Researcher: An arginine on a strand of the target, chromatin structure-remodeling complex protein BSH from Pentapetalae, sits between two aspartates of an antibody Fv.

The target sequence is: MKPYPAWTSFKSPVKFRIPTAENIVPIRLDIEIDGQRYRDTFTWNPSDPDSEISMFAKRTVKDLKLPPPFVTQIAQSIQVNIVVVARNFCG

The starting Fv is: VH: DVKLVESGGGLVKLGGSLKLSCAASGFEFIMFGMSWVRQTPEKRLELVATISVAGLKTYHPDTMKGRFTISRDNAKNTLYLQMSSLKSEDTALYYCARRSGDPSIQVFYWGQGTTLTVSS VL: DVVMTQTPLSLPVSLGDPASISCRSSQSLLDYFGDTLLHWYLQKPGQSPKLLIYKASNRESGVPDKFSGSGSGTDFTLKISRVEAEDQGVYFCSQGLTELHTFGGGTKLEIK

Computed backbone of the complex, before any changes:
Amino acid sequence: MKPYPAWTSFKSPVKFRIPTAENIVPIRLDIEIDGQRYRDTFTWNPSDPDSEISMFAKRTVKDLKLPPPFVTQIAQSIQVNIVVVARNFCG
Amino acid sequence: DVKLVESGGGLVKLGGSLKLSCAASGFEFIMFGMSWVRQTPEKRLELVATISVAGLKTYHPDTMKGRFTISRDNAKNTLYLQMSSLKSEDTALYYCARRSGDPSIQVFYWGQGTTLTVSS
Amino acid sequence: DVVMTQTPLSLPVSLGDPASISCRSSQSLLDYFGDTLLHWYLQKPGQSPKLLIYKASNRESGVPDKFSGSGSGTDFTLKISRVEAEDQGVYFCSQGLTELHTFGGGTKLEIK
Repeated sequence: MKPYPAWTSFKSPVKFRIPTAENIVPIRLDIEIDGQRYRDTFTWNPSDPDSEISMFAKRTVKDLKLPPPFVTQIAQSIQVNIVVVARNFCG
Repeated sequence: DVKLVESGGGLVKLGGSLKLSCAASGFEFIMFGMSWVRQTPEKRLELVATISVAGLKTYHPDTMKGRFTISRDNAKNTLYLQMSSLKSEDTALYYCARRSGDPSIQVFYWGQGTTLTVSS
Repeated sequence: DVVMTQTPLSLPVSLGDPASISCRSSQSLLDYFGDTLLHWYLQKPGQSPKLLIYKASNRESGVPDKFSGSGSGTDFTLKISRVEAEDQGVYFCSQGLTELHTFGGGTKLEIK
């Protein structure tokens, strides 16, 4: 694990690590459910509350008129992307 | 056929405002992030703004921040650029650009552009 | 911002000769997922830019195999094996690593 000494050393069990100096994580989504597909690219501030992920997923599904199972998949995929980026910085 | 048709360009006075539109057809608009890219009279290319597929995330260079607002109407397959506080440096050919559908690639597919001229 | 530097700015070539264009970035263009997000566009006279090469070395559909891209990290090259009149125009490199994509200054290729 590559240390980021100011933010990682004394916290509760780490749910993710912040991999950039600006605390911004790139998110790449490619989700397909029952022949419908959602792909998007954006960034996420991992310091935002987890409720922001859920709200983003719900708003995305509503705006794009996607089926309800997409809500869970979008939210989970954002969370997985955050973990993957933190793991790659820490090795 | 994939088509991106920009409109709304023209001659505007220094400090003025203008809204550009881009009508998209021939592809599923809600599957793609979109951008505005401009080409200056010196032929340099500059990203102006980028917007995510759902329209919930937007990005602007610092020089455009606060003056330019990108938006999209997914029901109308239309991309917008609201511009204000226009400067002479904003004179350019403005391209609507579709980003790739594959998030691992991150490229542009360009329209034909609409010209903005800012006069003093 | 990621600064993209292209050389040369002007590239006169004899018909049938090879050509080579360099692009350097101010930081590595390898992303977290292992993709190198360096792209090449060609803008022919009077036209909008068209994608030529994506992710350093992949030709876009319909692009002839005389075009090849190479490089990694911060140093990239576009090669044209035999230049024809239809290859004239301005070549741009671009980075797609950040949401604030940036472009090189362009290389104008002309038949001399």

Modeller: All structures and binding effects here are computed, not measured. Numbering is sequential along each chain; H: and L: mark the antibody's heavy and light chains, and unprefixed residues are the target's.

Researcher: What does H:V53L+H:P103V+L:F33Y do? H:Val53 touches Tyr38, Asp40 and Leu64, H:Pro103 touches Arg28 and Asp30, and L:Phe33 lies against Arg28.

Modeller: The modelled interface improves, making this the parent sequence. H:Leu53 adds Arg39, H:Val103 meets Arg28, Arg39 and Asp40, and L:Tyr33 hydrogen-bonds to Asn81, although L:Asp35 loses its salt bridge to Arg28. Fuller coverage of the strands may help, but no substitution can be credited alone.

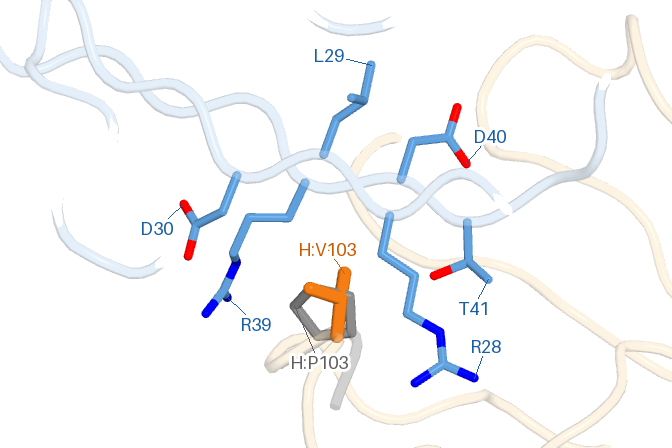
H:P103V near Arg28, Arg39 and Asp40, with the old side chain gray, the new one orange and target residues blue. These views use one predicted model apiece and draw its polar contacts as dashes; the description keeps to bonds found in a majority of the models.

Researcher: And H:L53A+H:Q106I+L:Y32S? H:Leu53 covers Tyr38 through Asp40 and Leu64, H:Gln106 hydrogen-bonds to Thr41, and L:Tyr32 now contacts Pro13, Val14, Phe16 and Pro26.

Modeller: Predicted affinity decreases sharply, and no reliable pose emerges. Shrinking two large side chains while removing a hydrogen-bonding amide probably costs too much.

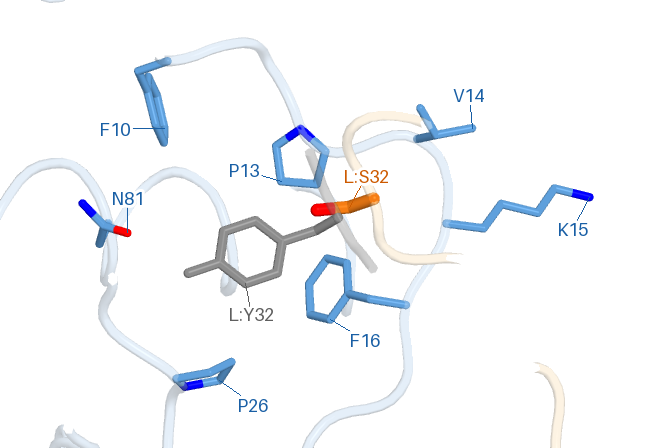
L:Y32S overlaid on the parent pose, near Pro13, Phe16 and Pro26.

Researcher: What about H:V103N+L:Y32S+L:Y33F? H:Val103 and L:Tyr33 both touch Arg28, and L:Tyr32 rests on the loop around Pro13.

Modeller: That is a large predicted loss, with no dependable placement. L:Y32S recurs, which casts suspicion on it without isolating it.

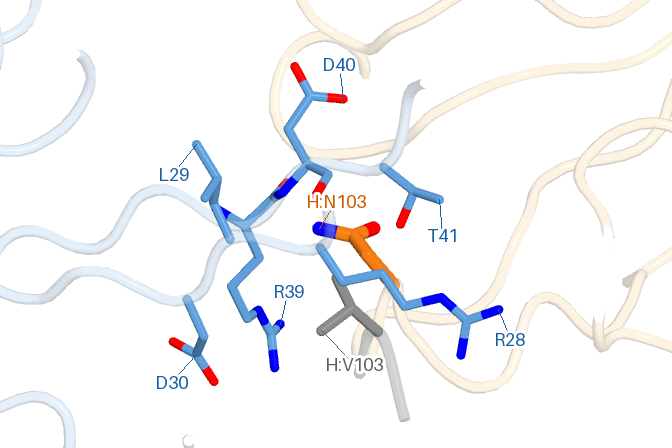
H:V103N overlaid on the parent pose, near Arg28, Arg39 and Asp40.

Researcher: L:Gly96 only grazes Arg28. How does L:G96E fare?

Modeller: It is far less likely to bind, by the model, which finds no convincing pose. Glutamate could pair with arginine, but this position may lack room or need glycine's flexibility.

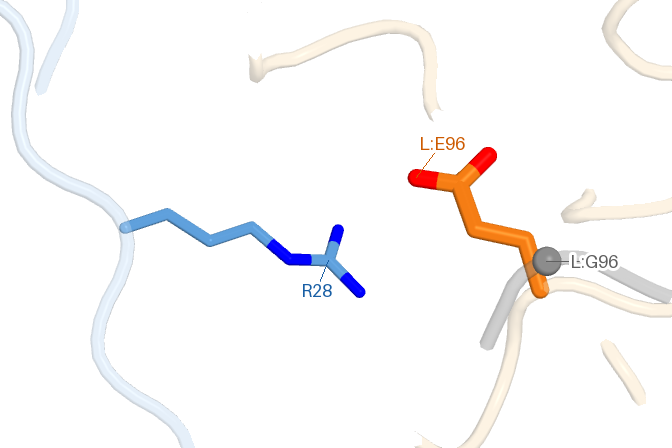
L:G96E overlaid on the parent pose, near Arg28.

Researcher: What does H:V103Y do where valine meets Arg28, Arg39 and Asp40?

Modeller: The modelled interface deteriorates. The antibody docks differently, with H:Tyr103 against Asp50 and Gln79, suggesting the ring fits the original spot poorly.

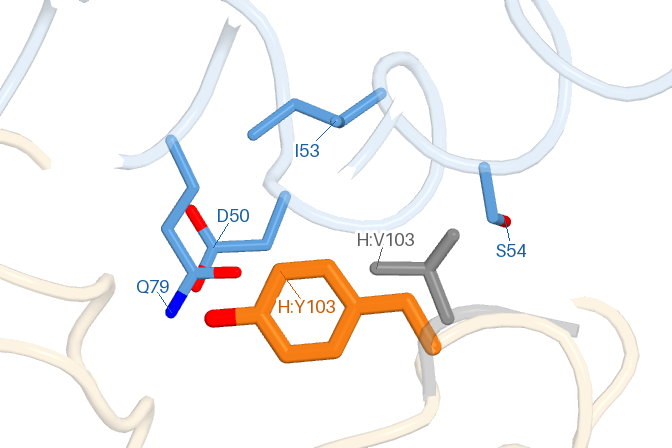
H:V103Y near Asp50 and Gln79, with the old binder overlaid on the new pose.

Researcher: And H:Q106M, replacing the glutamine that hydrogen-bonds to Thr41?

Modeller: Predicted affinity is about unchanged, so the parent sequence stays. The pose differs, with H:Met106 just brushing Ser51, so this does not show that the bond is dispensable in the original arrangement.

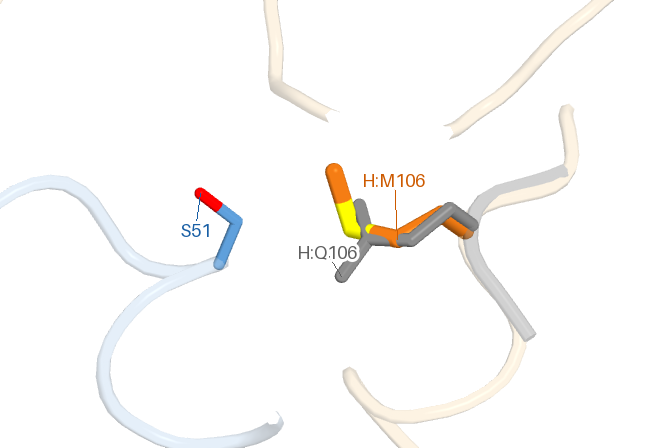
H:Q106M near Ser51, with the old binder overlaid on the new pose.

Researcher: Consider H:L53N+H:L56Q+L:Y32D. The leucines lie against Tyr38, Leu64, Phe56 and Arg59, among others, and the tyrosine against Pro13, Phe16 and Pro26.

Modeller: Predicted affinity falls steeply, and the pose is uncertain. Polar replacements probably suit these largely hydrophobic partners badly, though their effects cannot be separated.

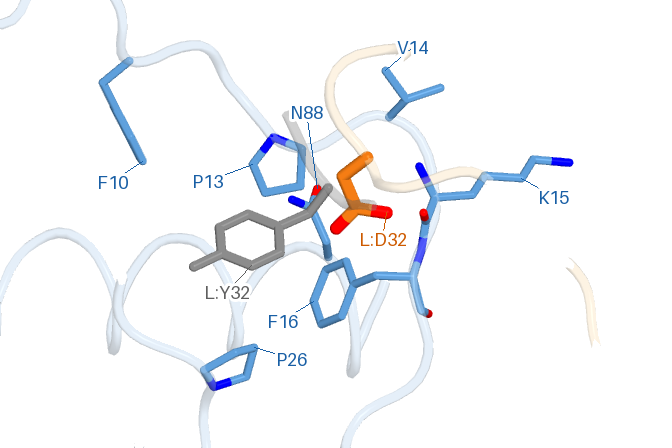
L:Y32D overlaid on the parent pose, near Pro13, Phe16 and Pro26.

Researcher: L:Tyr33 touches Arg28 and hydrogen-bonds to Asn81. What about L:Y33L?

Modeller: A large predicted loss follows, with no trustworthy pose. The starting phenylalanine also touches Arg28, so a flat ring against arginine may matter more than the hydroxyl.

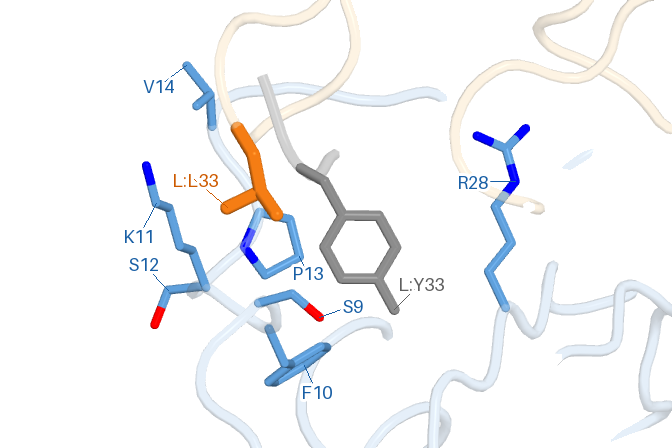
L:Y33L overlaid on the parent pose, near Arg28 and the loop from Ser9 to Val14.

Researcher: And H:K57R, where lysine lies against Phe42, Trp44 and Phe56?

Modeller: This design is less likely to bind, by the model, and cannot be placed with confidence. The charge is unchanged, so arginine's broader tip may fit poorly among those rings.

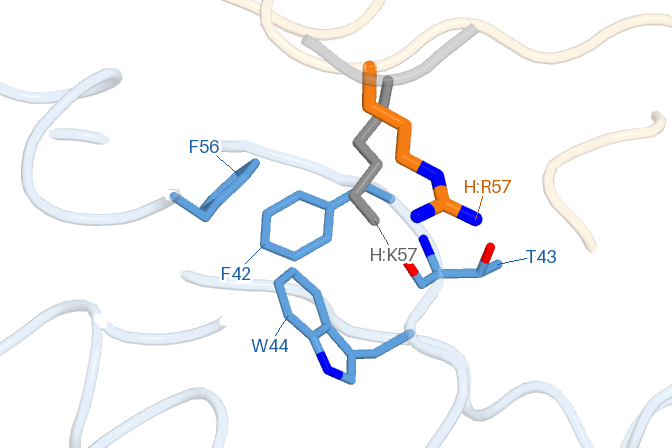
H:K57R overlaid on the parent pose, near Phe42, Trp44 and Phe56.

Researcher: How about H:I30R+H:S52N+H:V103P? H:Ile30 touches Leu64, H:Ser52 skims Asp40 and Thr41, and H:Val103 meets Arg28, Arg39 and Asp40.

Modeller: The prediction is roughly level, and the parent sequence stays. In a different pose, H:Arg30 meets Val83 and the like-charged Arg87, H:Asn52 hydrogen-bonds to the backbone of Pro46 and Asp48, and H:Pro103 contacts Ile53, Ser54, Ala75 and Gln79. That says little about the original site.

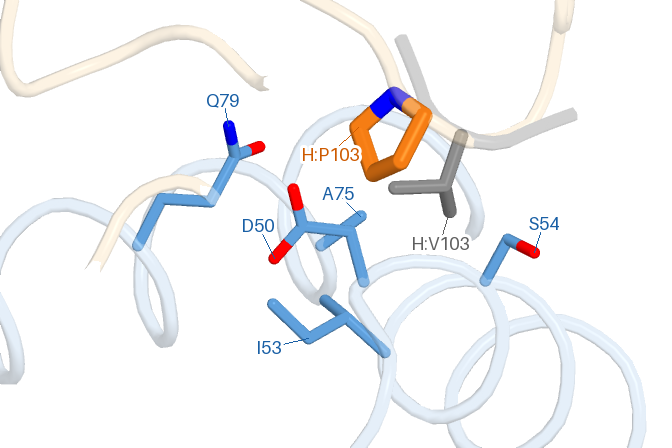
H:V103P near Ile53, Ser54, Ala75 and Gln79, with the old binder overlaid on the new pose.

Researcher: L:Glu99 rests against Thr41. What does L:E99L do?

Modeller: The modelled interface improves greatly, and this becomes the parent sequence. L:Leu99 touches both Thr41 and Phe42, probably covering that surface without the cost of burying a charge. The gain comes despite losing the contact of L:Tyr32 with Pro26 and the bond of L:Tyr33 to Asn81.

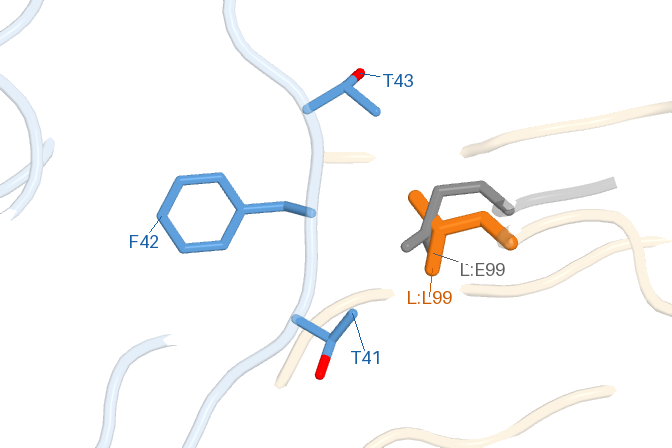
L:E99L near Thr41, Phe42 and Thr43.

Researcher: What about H:Y59F+H:S104D+L:D31K? H:Tyr59 touches Phe42 and hydrogen-bonds to Thr43's side chain and backbone, H:Ser104 grazes Arg28, and L:Asp31 forms a salt bridge with Arg28.

Modeller: Predicted affinity decreases. H:Phe59 keeps no stable contact, H:Asp104 hardly reaches Arg28, L:Lys31 brings positive charge near it, and L:Leu99 leaves Thr41. H:Ser52 gains Phe42 and L:Leu97 a backbone bond to Arg28, apparently too little to offset the missing hydroxyl and reversed charge.

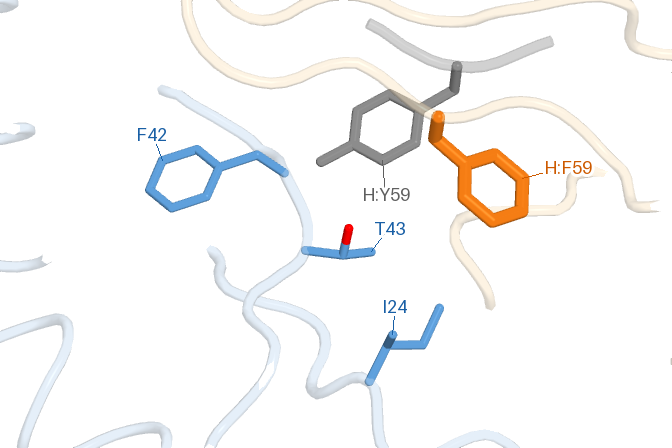
H:Y59F near Phe42 and Thr43.

Researcher: And H:M31W+H:V103Y+H:S104W? H:Met31 lightly touches Arg37, Arg39, Leu64 and Leu66, and H:Ser104 grazes Arg28. H:Val103 has its usual contacts plus a backbone hydrogen bond to Arg28.

Modeller: The modelled interface deteriorates badly. H:Trp31 contacts Leu64 and Leu66, H:Tyr103 Arg39 through Thr41, and H:Trp104 Arg28 and Asp30. However, both that backbone bond and the H:Gln106 bond to Thr41 disappear, so bulk may be displacing polar contacts.

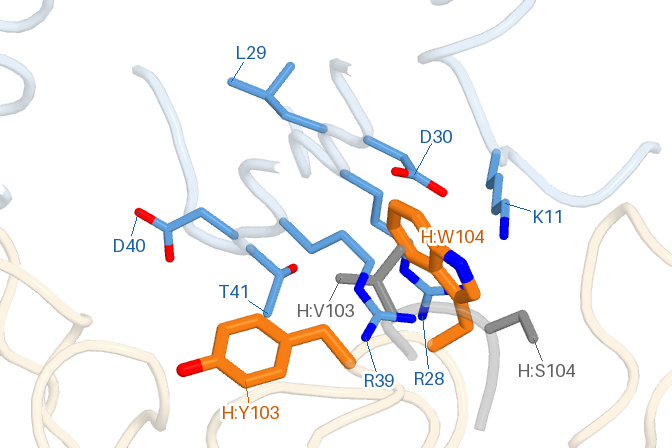
H:V103Y and H:S104W near Arg28, Asp30, Arg39 and Thr41.

Researcher: H:Ser52 skims Asp40 and Thr41. How does H:S52Y fare?

Modeller: It is much less likely to bind, by the model. H:Tyr52 reaches Thr41 and Phe42, but the pose shifts, and H:Tyr59 loses Phe42 and both bonds to Thr43. The new ring probably crowds it out.

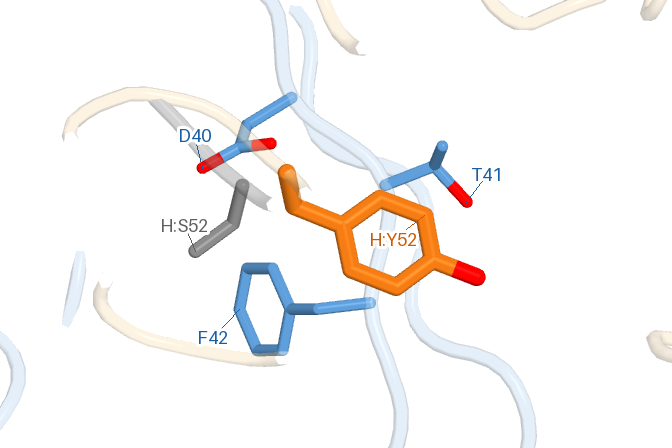
H:S52Y near Asp40, Thr41 and Phe42.

Researcher: And H:I30K, where isoleucine touches Leu64?

Modeller: That is a predicted gain, and it is kept. H:Lys30 preserves the contact and adds a hydrogen bond to Leu64's backbone. Its amine plausibly satisfies an exposed carbonyl at the helix end.

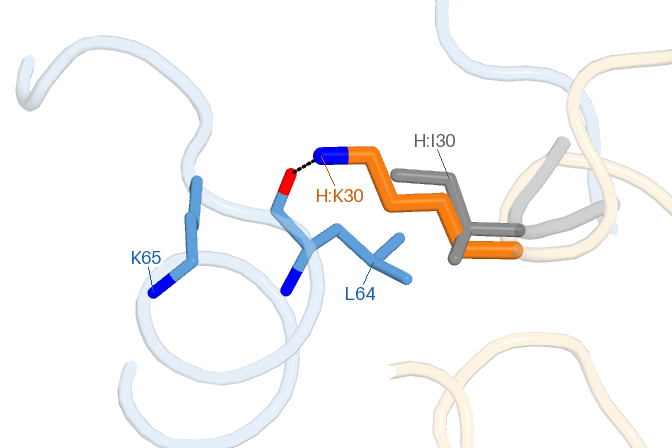
H:I30K near Leu64 and Lys65.

Researcher: Which design is best overall?

Modeller: The one carrying H:I30K+H:V53L+H:P103V+L:F33Y+L:E99L, which is far more likely to bind than the start, by the model, and has a confidently predicted interface.

Its sequence is: VH: DVKLVESGGGLVKLGGSLKLSCAASGFEFKMFGMSWVRQTPEKRLELVATISLAGLKTYHPDTMKGRFTISRDNAKNTLYLQMSSLKSEDTALYYCARRSGDVSIQVFYWGQGTTLTVSS VL: DVVMTQTPLSLPVSLGDPASISCRSSQSLLDYYGDTLLHWYLQKPGQSPKLLIYKASNRESGVPDKFSGSGSGTDFTLKISRVEAEDQGVYFCSQGLTLLHTFGGGTKLEIK

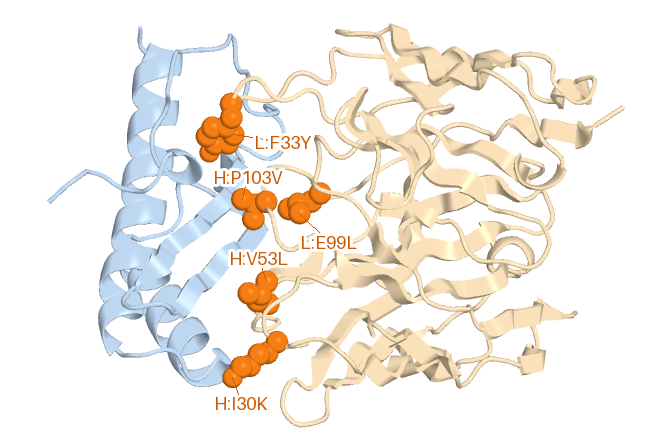
The whole final complex, with the target pale blue, the binder pale orange and side chains that differ from the start as orange spheres.

Researcher: What does this target want from a binder?

Modeller: Along the strand from Tyr38 to Trp44, the predictions favor leucine at H:53 and L:99, compact valine at H:103 and lysine at H:57. Hydrogen bonds to Thr41 and Thr43 come from H:Gln106 and H:Tyr59. On the helix, H:Leu56 covers Phe56 and Arg59, while lysine suits H:30 beside Leu64. Arg28 pairs with L:Asp31, and L:Tyr32 covers Phe10 and Phe16. A ring is favored at L:33, although the final contacts do not explain why.

The predictions argue against bulk at H:52 and H:103, glutamate at L:96 and L:99, and arginine at H:57. More tentatively, since these come in combinations, they disfavor positive charge beside Arg28, removing the H:Tyr59 hydroxyl, and small or polar replacements at the hydrophobic contacts.